# Fitting a helical minibinder to AmmeMemoRadiSam system protein A

An arginine in a loop of the target, AmmeMemoRadiSam system protein A, is the landmark of this site, offering both a positive charge and a long side chain to lean against.

Target sequence: MNEKEKKELPKLARKAIEGFLKGEKVSYEKSKEKKGVFITLTKKGELRGCIGTLEPEEIHKAVVEKAIGAAFYDPRFEPVTEDELKDIQIEVSLLTKPEKCEIKDIKKGDGVIIKYGYQTATFLPQVWEDLKTKEEFMGHLCMKAGLEKDFWKTGKLKVQKYKAEKIKE

Starting binder, 75 residues: SEERRKKLFNQLLSKLKSLVESGEASEDEIIRQLFKILEVAKGNKEMMKELMEFVKSLDPEIRKIFLKVKKYFYV

Here is the predicted structure of the unmutated complex.
Amino acid sequence: MNEKEKKELPKLARKAIEGFLKGEKVSYEKSKEKKGVFITLTKKGELRGCIGTLEPEEIHKAVVEKAIGAAFYDPRFEPVTEDELKDIQIEVSLLTKPEKCEIKDIKKGDGVIIKYGYQTATFLPQVWEDLKTKEEFMGHLCMKAGLEKDFWKTGKLKVQKYKAEKIKE
Amino acid sequence: SEERRKKLFNQLLSKLKSLVESGEASEDEIIRQLFKILEVAKGNKEMMKELMEFVKSLDPEIRKIFLKVKKYFYV
Repeated sequence: MNEKEKKELPKLARKAIEGFLKGEKVSYEKSKEKKGVFITLTKKGELRGCIGTLEPEEIHKAVVEKAIGAAFYDPRFEPVTEDELKDIQIEVSLLTKPEKCEIKDIKKGDGVIIKYGYQTATFLPQVWEDLKTKEEFMGHLCMKAGLEKDFWKTGKLKVQKYKAEKIKE
Repeated sequence: SEERRKKLFNQLLSKLKSLVESGEASEDEIIRQLFKILEVAKGNKEMMKELMEFVKSLDPEIRKIFLKVKKYFYV
């Protein structure tokens, strides 16, 4: 997907949200690629919604579905209203396929998935902006998975990492 | 299964309230319980609304901890 095609993704996301508010389905051509996709909505610099999938999906379909999810079905927030749309910024994140790694291979800016038995959690790369050290990042990620804060030091986690390409409006 | 999920949510919410009221819980303990209850409430509007109403009633310092955790809970 070239840079011109990527720049259209936030516009497609906005059209999907606008269409949903009007009860209309947005039309789009299928993309040639599949990736994990996250849609992040912010309002005046604060998180307003964030929904996505790590599973590779056709990118245009995922952008439309996850934009609607982030705007109207993120359980942390009230549904977006028509009046707020002008104040909302849209960011599309295209994810690489997660690859197995060791804790030592995790670097600032990586998306990380951990697993221990049935306990699993992920943080997107943007979480490093708030949890700036590996100690903090991995500790909170363990707690998100229902594990003790220091569990990542035991060597018992299965770990994967991925990258996100962010495309802002 | 939704009945069991609601029962678990109520238990976790009650535990979270007790931890906050005791004043003895560490920030890490509060964060871990917040992640647990958020995972149980995920995808259920009524549970999320009830949790958010409780969060709005919290002292500003404790509410700040919740807002920090909420930033990381996006799935």

All structures and effects here come from computation, not experiment. Each design makes swaps in the binder and is compared with the baseline, the best design so far.

## The contact faces of binder helices 2 and 4

Leucine in place of Ile31, with arginine in place of Tyr74, is predicted to be deleterious. Ile31 rests on the target's His140 and Met143, and Tyr74 on its Cys50 and Leu124. The variant cannot be placed reliably, so its contacts are unknown.

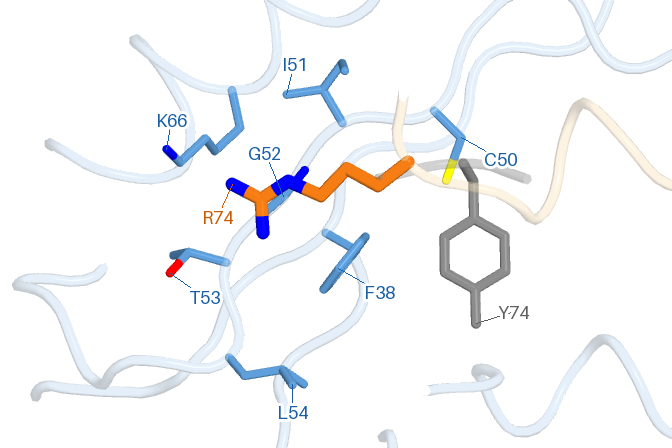
Arginine (new, orange) in place of Tyr74 (old, gray), overlaid on the baseline pose near target Phe38, Cys50 and Ile51 (blue). Dashes in these pictures mark polar contacts in a single prediction; the discussion ignores those that don't recur across predictions.

With aspartate in place of Lys68 and glutamate in place of Lys70, predicted affinity decreases. Lys68 grazes target Leu131, while Lys70 lies against target Arg76 and Phe77. No dependable arrangement emerges to explain the effect of reversing both charges.

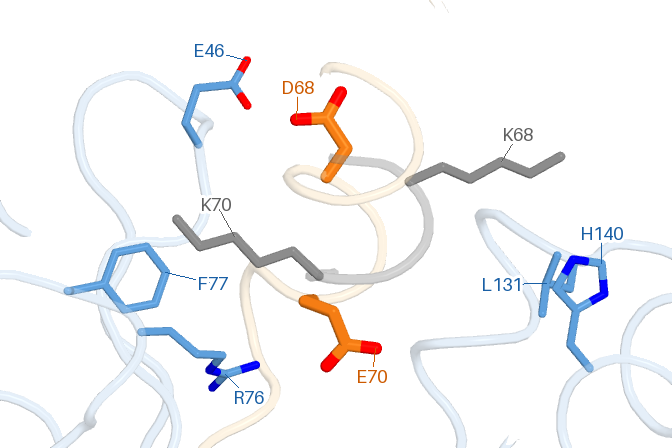
Aspartate and glutamate in place of Lys68 and Lys70, overlaid on the baseline pose near target Arg76, Phe77 and Leu131.

Glutamine in place of Ile31 and tryptophan in place of Phe35 are together expected to hurt. Glutamine keeps target Met143 but loses His140. Tryptophan retains the old ring's contacts with target Met143 and Lys144 and adds Phe123, so reaching further does not guarantee a better design.

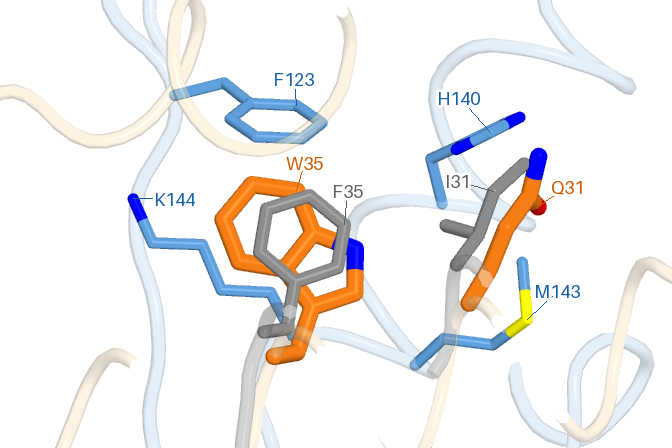
Glutamine and tryptophan in place of Ile31 and Phe35, with target Phe123, His140, Met143 and Lys144.

Tryptophan in place of Phe73, with asparagine in place of Tyr74, reduces predicted binding. The originals supply a backbone hydrogen bond to target Arg76 and packing against its Cys50 and Leu124. Where their replacements settle is uncertain.

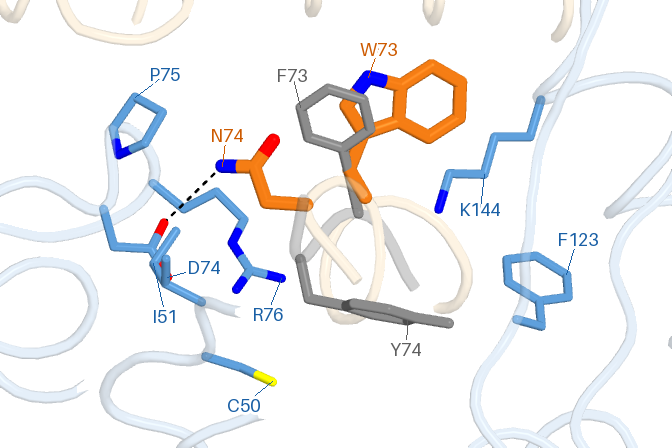
Tryptophan and asparagine in place of Phe73 and Tyr74, with target Cys50, Arg76 and Phe123.

With asparagine in place of Ile31 and aspartate in place of Phe35, predicted affinity decreases sharply. There is no trustworthy model of this complex, but small polar groups probably cover the surface around target Met143 poorly.

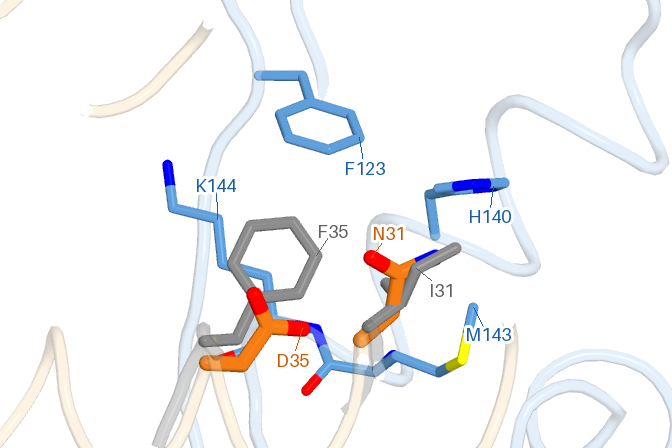
Asparagine and aspartate in place of Ile31 and Phe35, overlaid on the baseline pose near target His140, Met143 and Lys144.

Proline in place of Phe35, with lysine in place of Tyr72, is predicted to be strongly deleterious. Tyr72 sits among target Phe123, Val127, Asp130 and Leu131. The new geometry is unresolved, but proline may distort helix 2, and lysine may bring charge into a largely nonpolar patch.

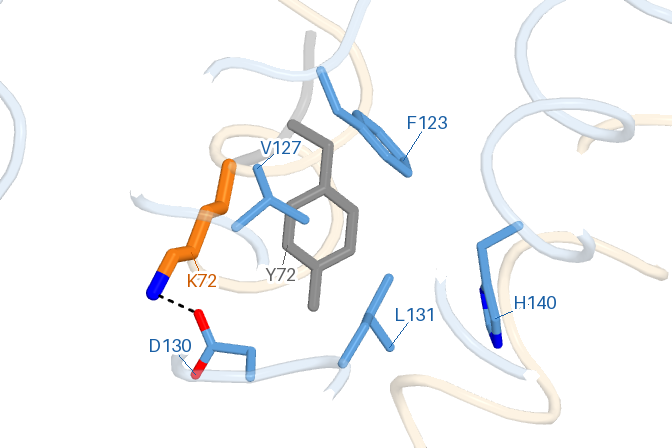
Lysine in place of Tyr72, with target Phe123, Val127, Asp130 and Leu131.

Methionine in place of Lys68 and tyrosine in place of Lys71 are expected to hurt. This variant also lacks a reliable placement, though uncharged tyrosine cannot reproduce the salt bridge from Lys71 to target Asp130. The starting design remains the baseline.

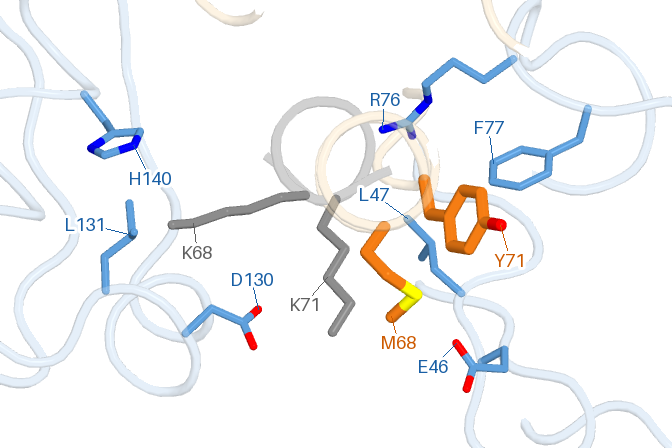
Methionine and tyrosine in place of Lys68 and Lys71, overlaid on the baseline pose near target Asp130 and Leu131.

## The target's Arg76 loop and Phe123 patch

With histidine in place of Met48 and arginine in place of Lys70, predicted binding is improved, and both swaps enter the baseline. Both positions still touch target Arg76, and histidine also packs against target Pro75 and hydrogen-bonds to its backbone. Binder Lys71 gains a backbone hydrogen bond to target Arg76, while binder Tyr72 loses one to target Lys144. A closer fit to the loop may explain the gain, but neither swap is isolated.

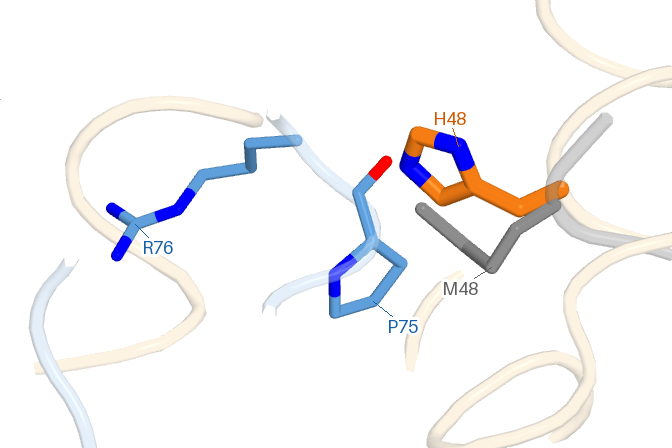
Histidine in place of Met48, with target Pro75 and Arg76.

Alanine in place of Phe35, with leucine in place of Tyr74, lowers predicted affinity. Alanine keeps target Lys144 but falls short of Met143. Tyr74 lies on target Pro75 and Arg76 in this baseline, and leucine keeps only Arg76. Either loss of packing could matter.

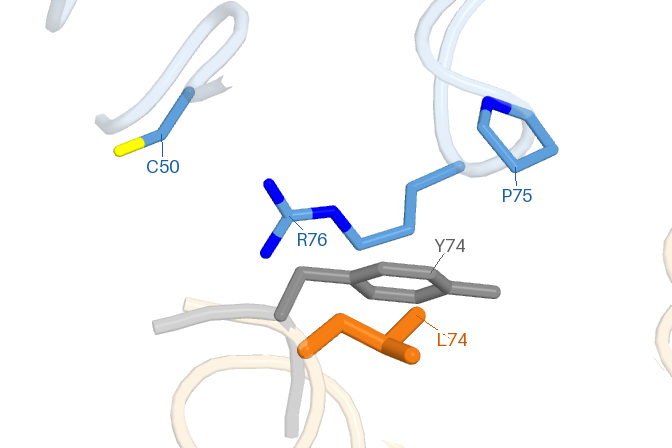
Leucine in place of Tyr74, with target Cys50, Pro75 and Arg76.

Leucine in place of Tyr72 is predicted to be beneficial and is carried forward. It still packs against target Phe123, Leu131 and His140, giving up Val127 and a hydrogen bond to His140, while the backbone bond to target Lys144 returns. Binder Lys68 and Lys71 lose hydrogen bonds too, so a compact hydrophobe apparently fits well enough to outweigh these losses.

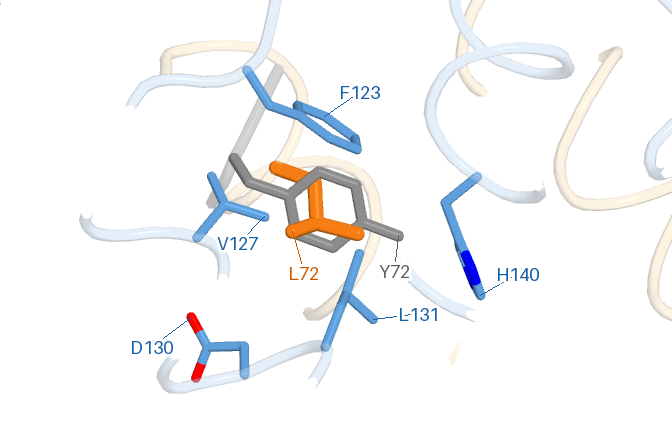
Leucine in place of Tyr72, with target Phe123, Leu131 and His140.

Arginine in place of Asp28 and tyrosine in place of Phe73 are expected to hurt considerably. Arginine still touches target Met143 and Lys149, but the salt bridge to that lysine gives way to likely repulsion. Position 73 shifts its backbone hydrogen bond from target Lys144 to Arg76, and binder Val75 loses its backbone pairing with target Leu124.

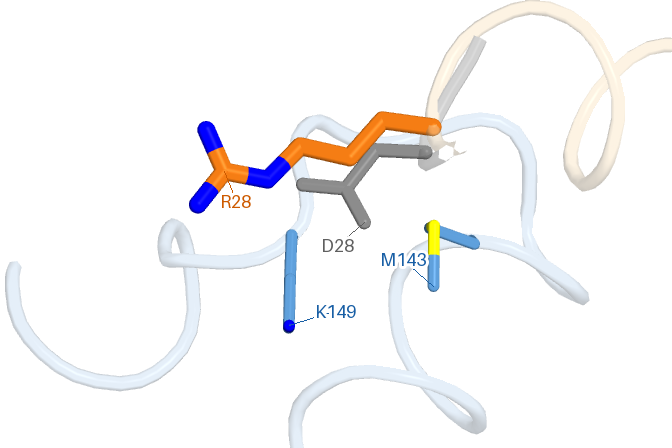
Arginine in place of Asp28, with target Met143 and Lys149.

Leucine in place of Tyr74, now alone, is predicted to be roughly neutral and is not kept. The side chain moves from target Pro75 and Arg76 to Leu124 and Gln126. Elsewhere, added packing may offset lost backbone hydrogen bonds. This suggests that alanine at 35 was the earlier liability, although the baselines differ.

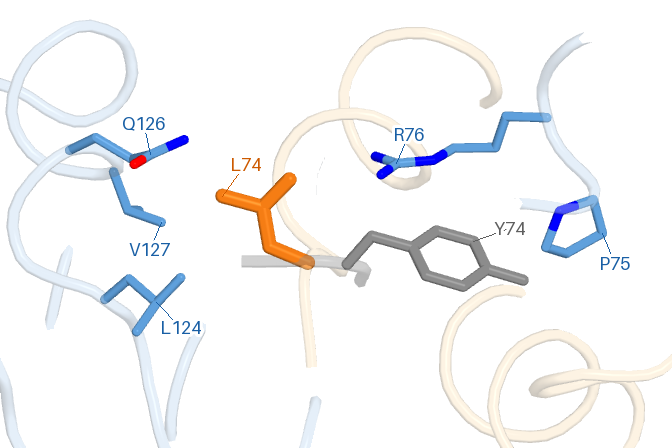
Leucine in place of Tyr74, with target Pro75, Arg76, Leu124 and Gln126.

## Binder helix 3 and the C-terminus

With arginine in place of Lys45 and glutamine in place of Val75, predicted affinity increases, making this the baseline. Lys45 has no lasting contact, whereas arginine hydrogen-bonds to the backbone of target Phe72, Asp74 and Phe77 and rests on Pro79. Its branched head can donate to several carbonyls at once. Glutamine preserves valine's backbone pairing with target Leu124 and contact with Val127, and adds Gln126. Either swap or both may contribute.

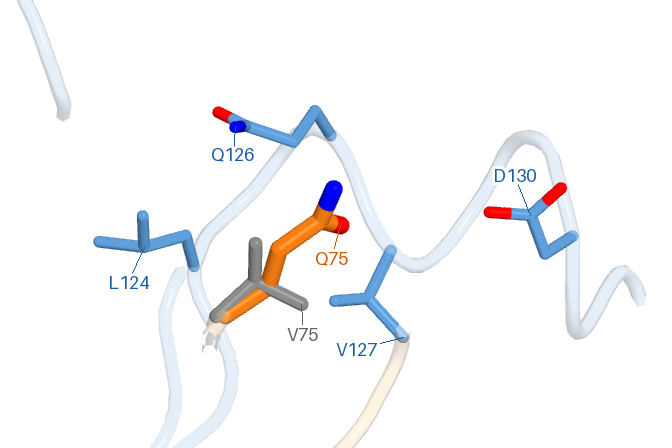
Glutamine in place of Val75, with target Leu124, Gln126 and Val127.

## Around target Met143 and the charged edges

Threonine in place of Ile31, with leucine in place of Lys68, leaves predicted binding essentially unchanged, and the baseline stands. Threonine, branched like isoleucine, still meets target Met143. Leucine touches target Asp130, while binder Gln75 slips away from target Val127.

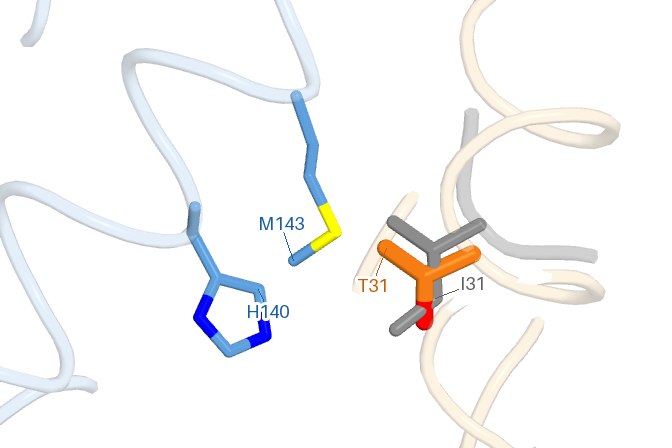
Threonine in place of Ile31, with target His140 and Met143.

Leucine in place of Asp28 is predicted to be deleterious. Packing against target Met143 and Lys149 survives, but the salt bridge does not. Together with the arginine variant, this single swap suggests that the negative charge is what matters.

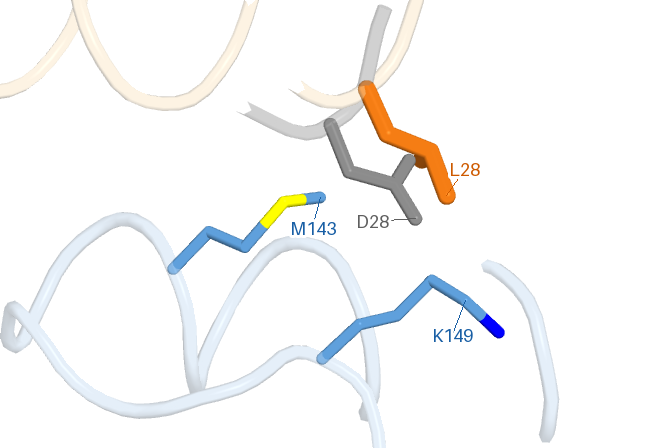
Leucine in place of Asp28, with target Met143 and Lys149.

Arginine in place of Lys49 and lysine in place of Arg70 reduce predicted binding. Position 49 loses a marginal contact with target Glu78, and position 70 stays on target Arg76. Binder His48 gains packing on that arginine, while binder Tyr74 leaves target Pro75. These small shifts do not clearly explain the result.

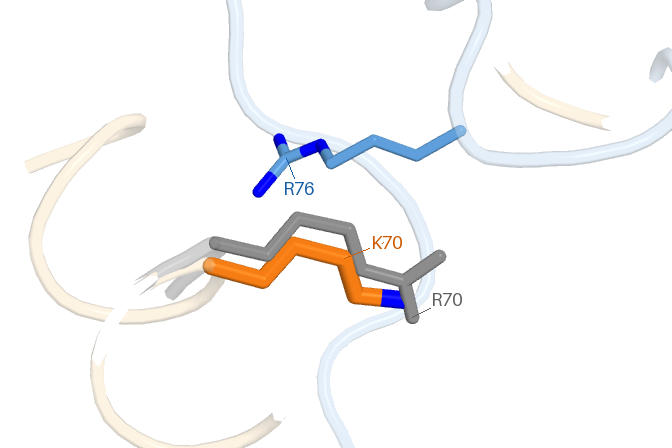
Lysine in place of Arg70, with target Arg76.

Leucine in place of Ile31, with arginine in place of Lys68, is expected to hurt. Leucine keeps target Met143, and arginine gains a hydrogen bond to the backbone of target Asp130. However, binder Leu72 loses target His140 and binder Gln75 loses target Val127, which may cost more than the new bond supplies.

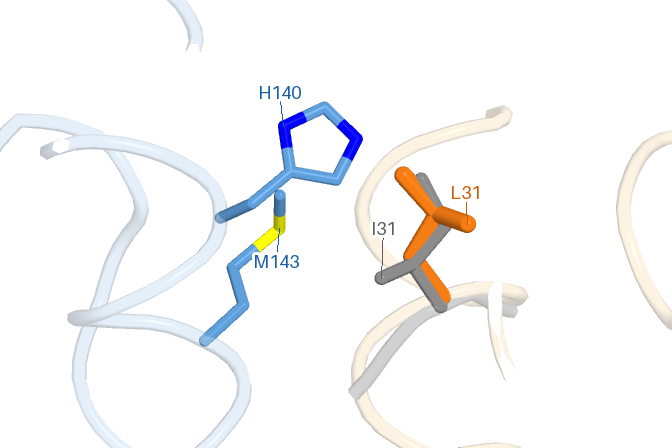
Leucine in place of Ile31, with target His140 and Met143.

## The interface as a whole

The best design carries Arg45, His48, Arg70, Leu72 and Gln75. Its interface is modelled with confidence, and its predicted binding is greatly improved over the start.

Final binder: SEERRKKLFNQLLSKLKSLVESGEASEDEIIRQLFKILEVAKGNREMHKELMEFVKSLDPEIRKIFLKVRKLFYQ

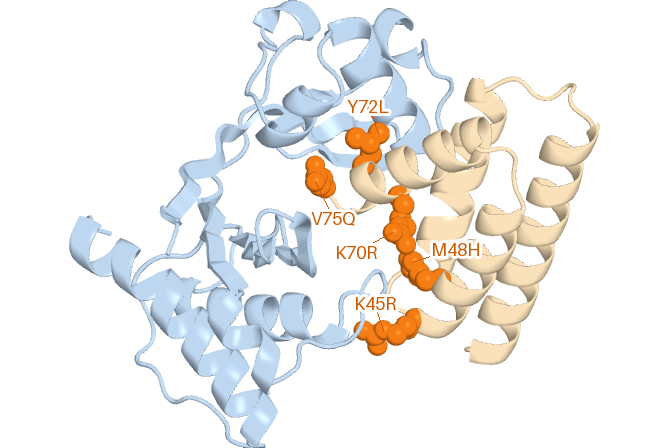
The final complex, with the target pale blue, the binder pale orange and the swapped side chains as orange spheres.

The predictions favor a hydrophobic center: leucine at binder position 72 against target Phe123, Leu131 and His140, with Phe35 and Ile31 covering target Met143. Threonine appears tolerable at 31. Around this center they favor complementary charges, most clearly binder Asp28 opposite target Lys149. Binder Lys71 and Arg32 also pair with target Asp130 and Glu148, though neither is tested alone.

Along the target's Arg76 loop, the favored binder offers Arg45 for backbone hydrogen bonds and His48, Arg70 and Tyr74 for packing, with leucine tolerated at 74. Its Gln75 pairs with the backbone of target Leu124. The support for positions 45, 48, 70 and 75 comes from paired swaps.

The predictions argue against removing the negative charge at 28. With less certainty about each swap, they also disfavor small, charged or helix-breaking residues at 35, lysine at 72, and acidic residues at 68 and 70 together.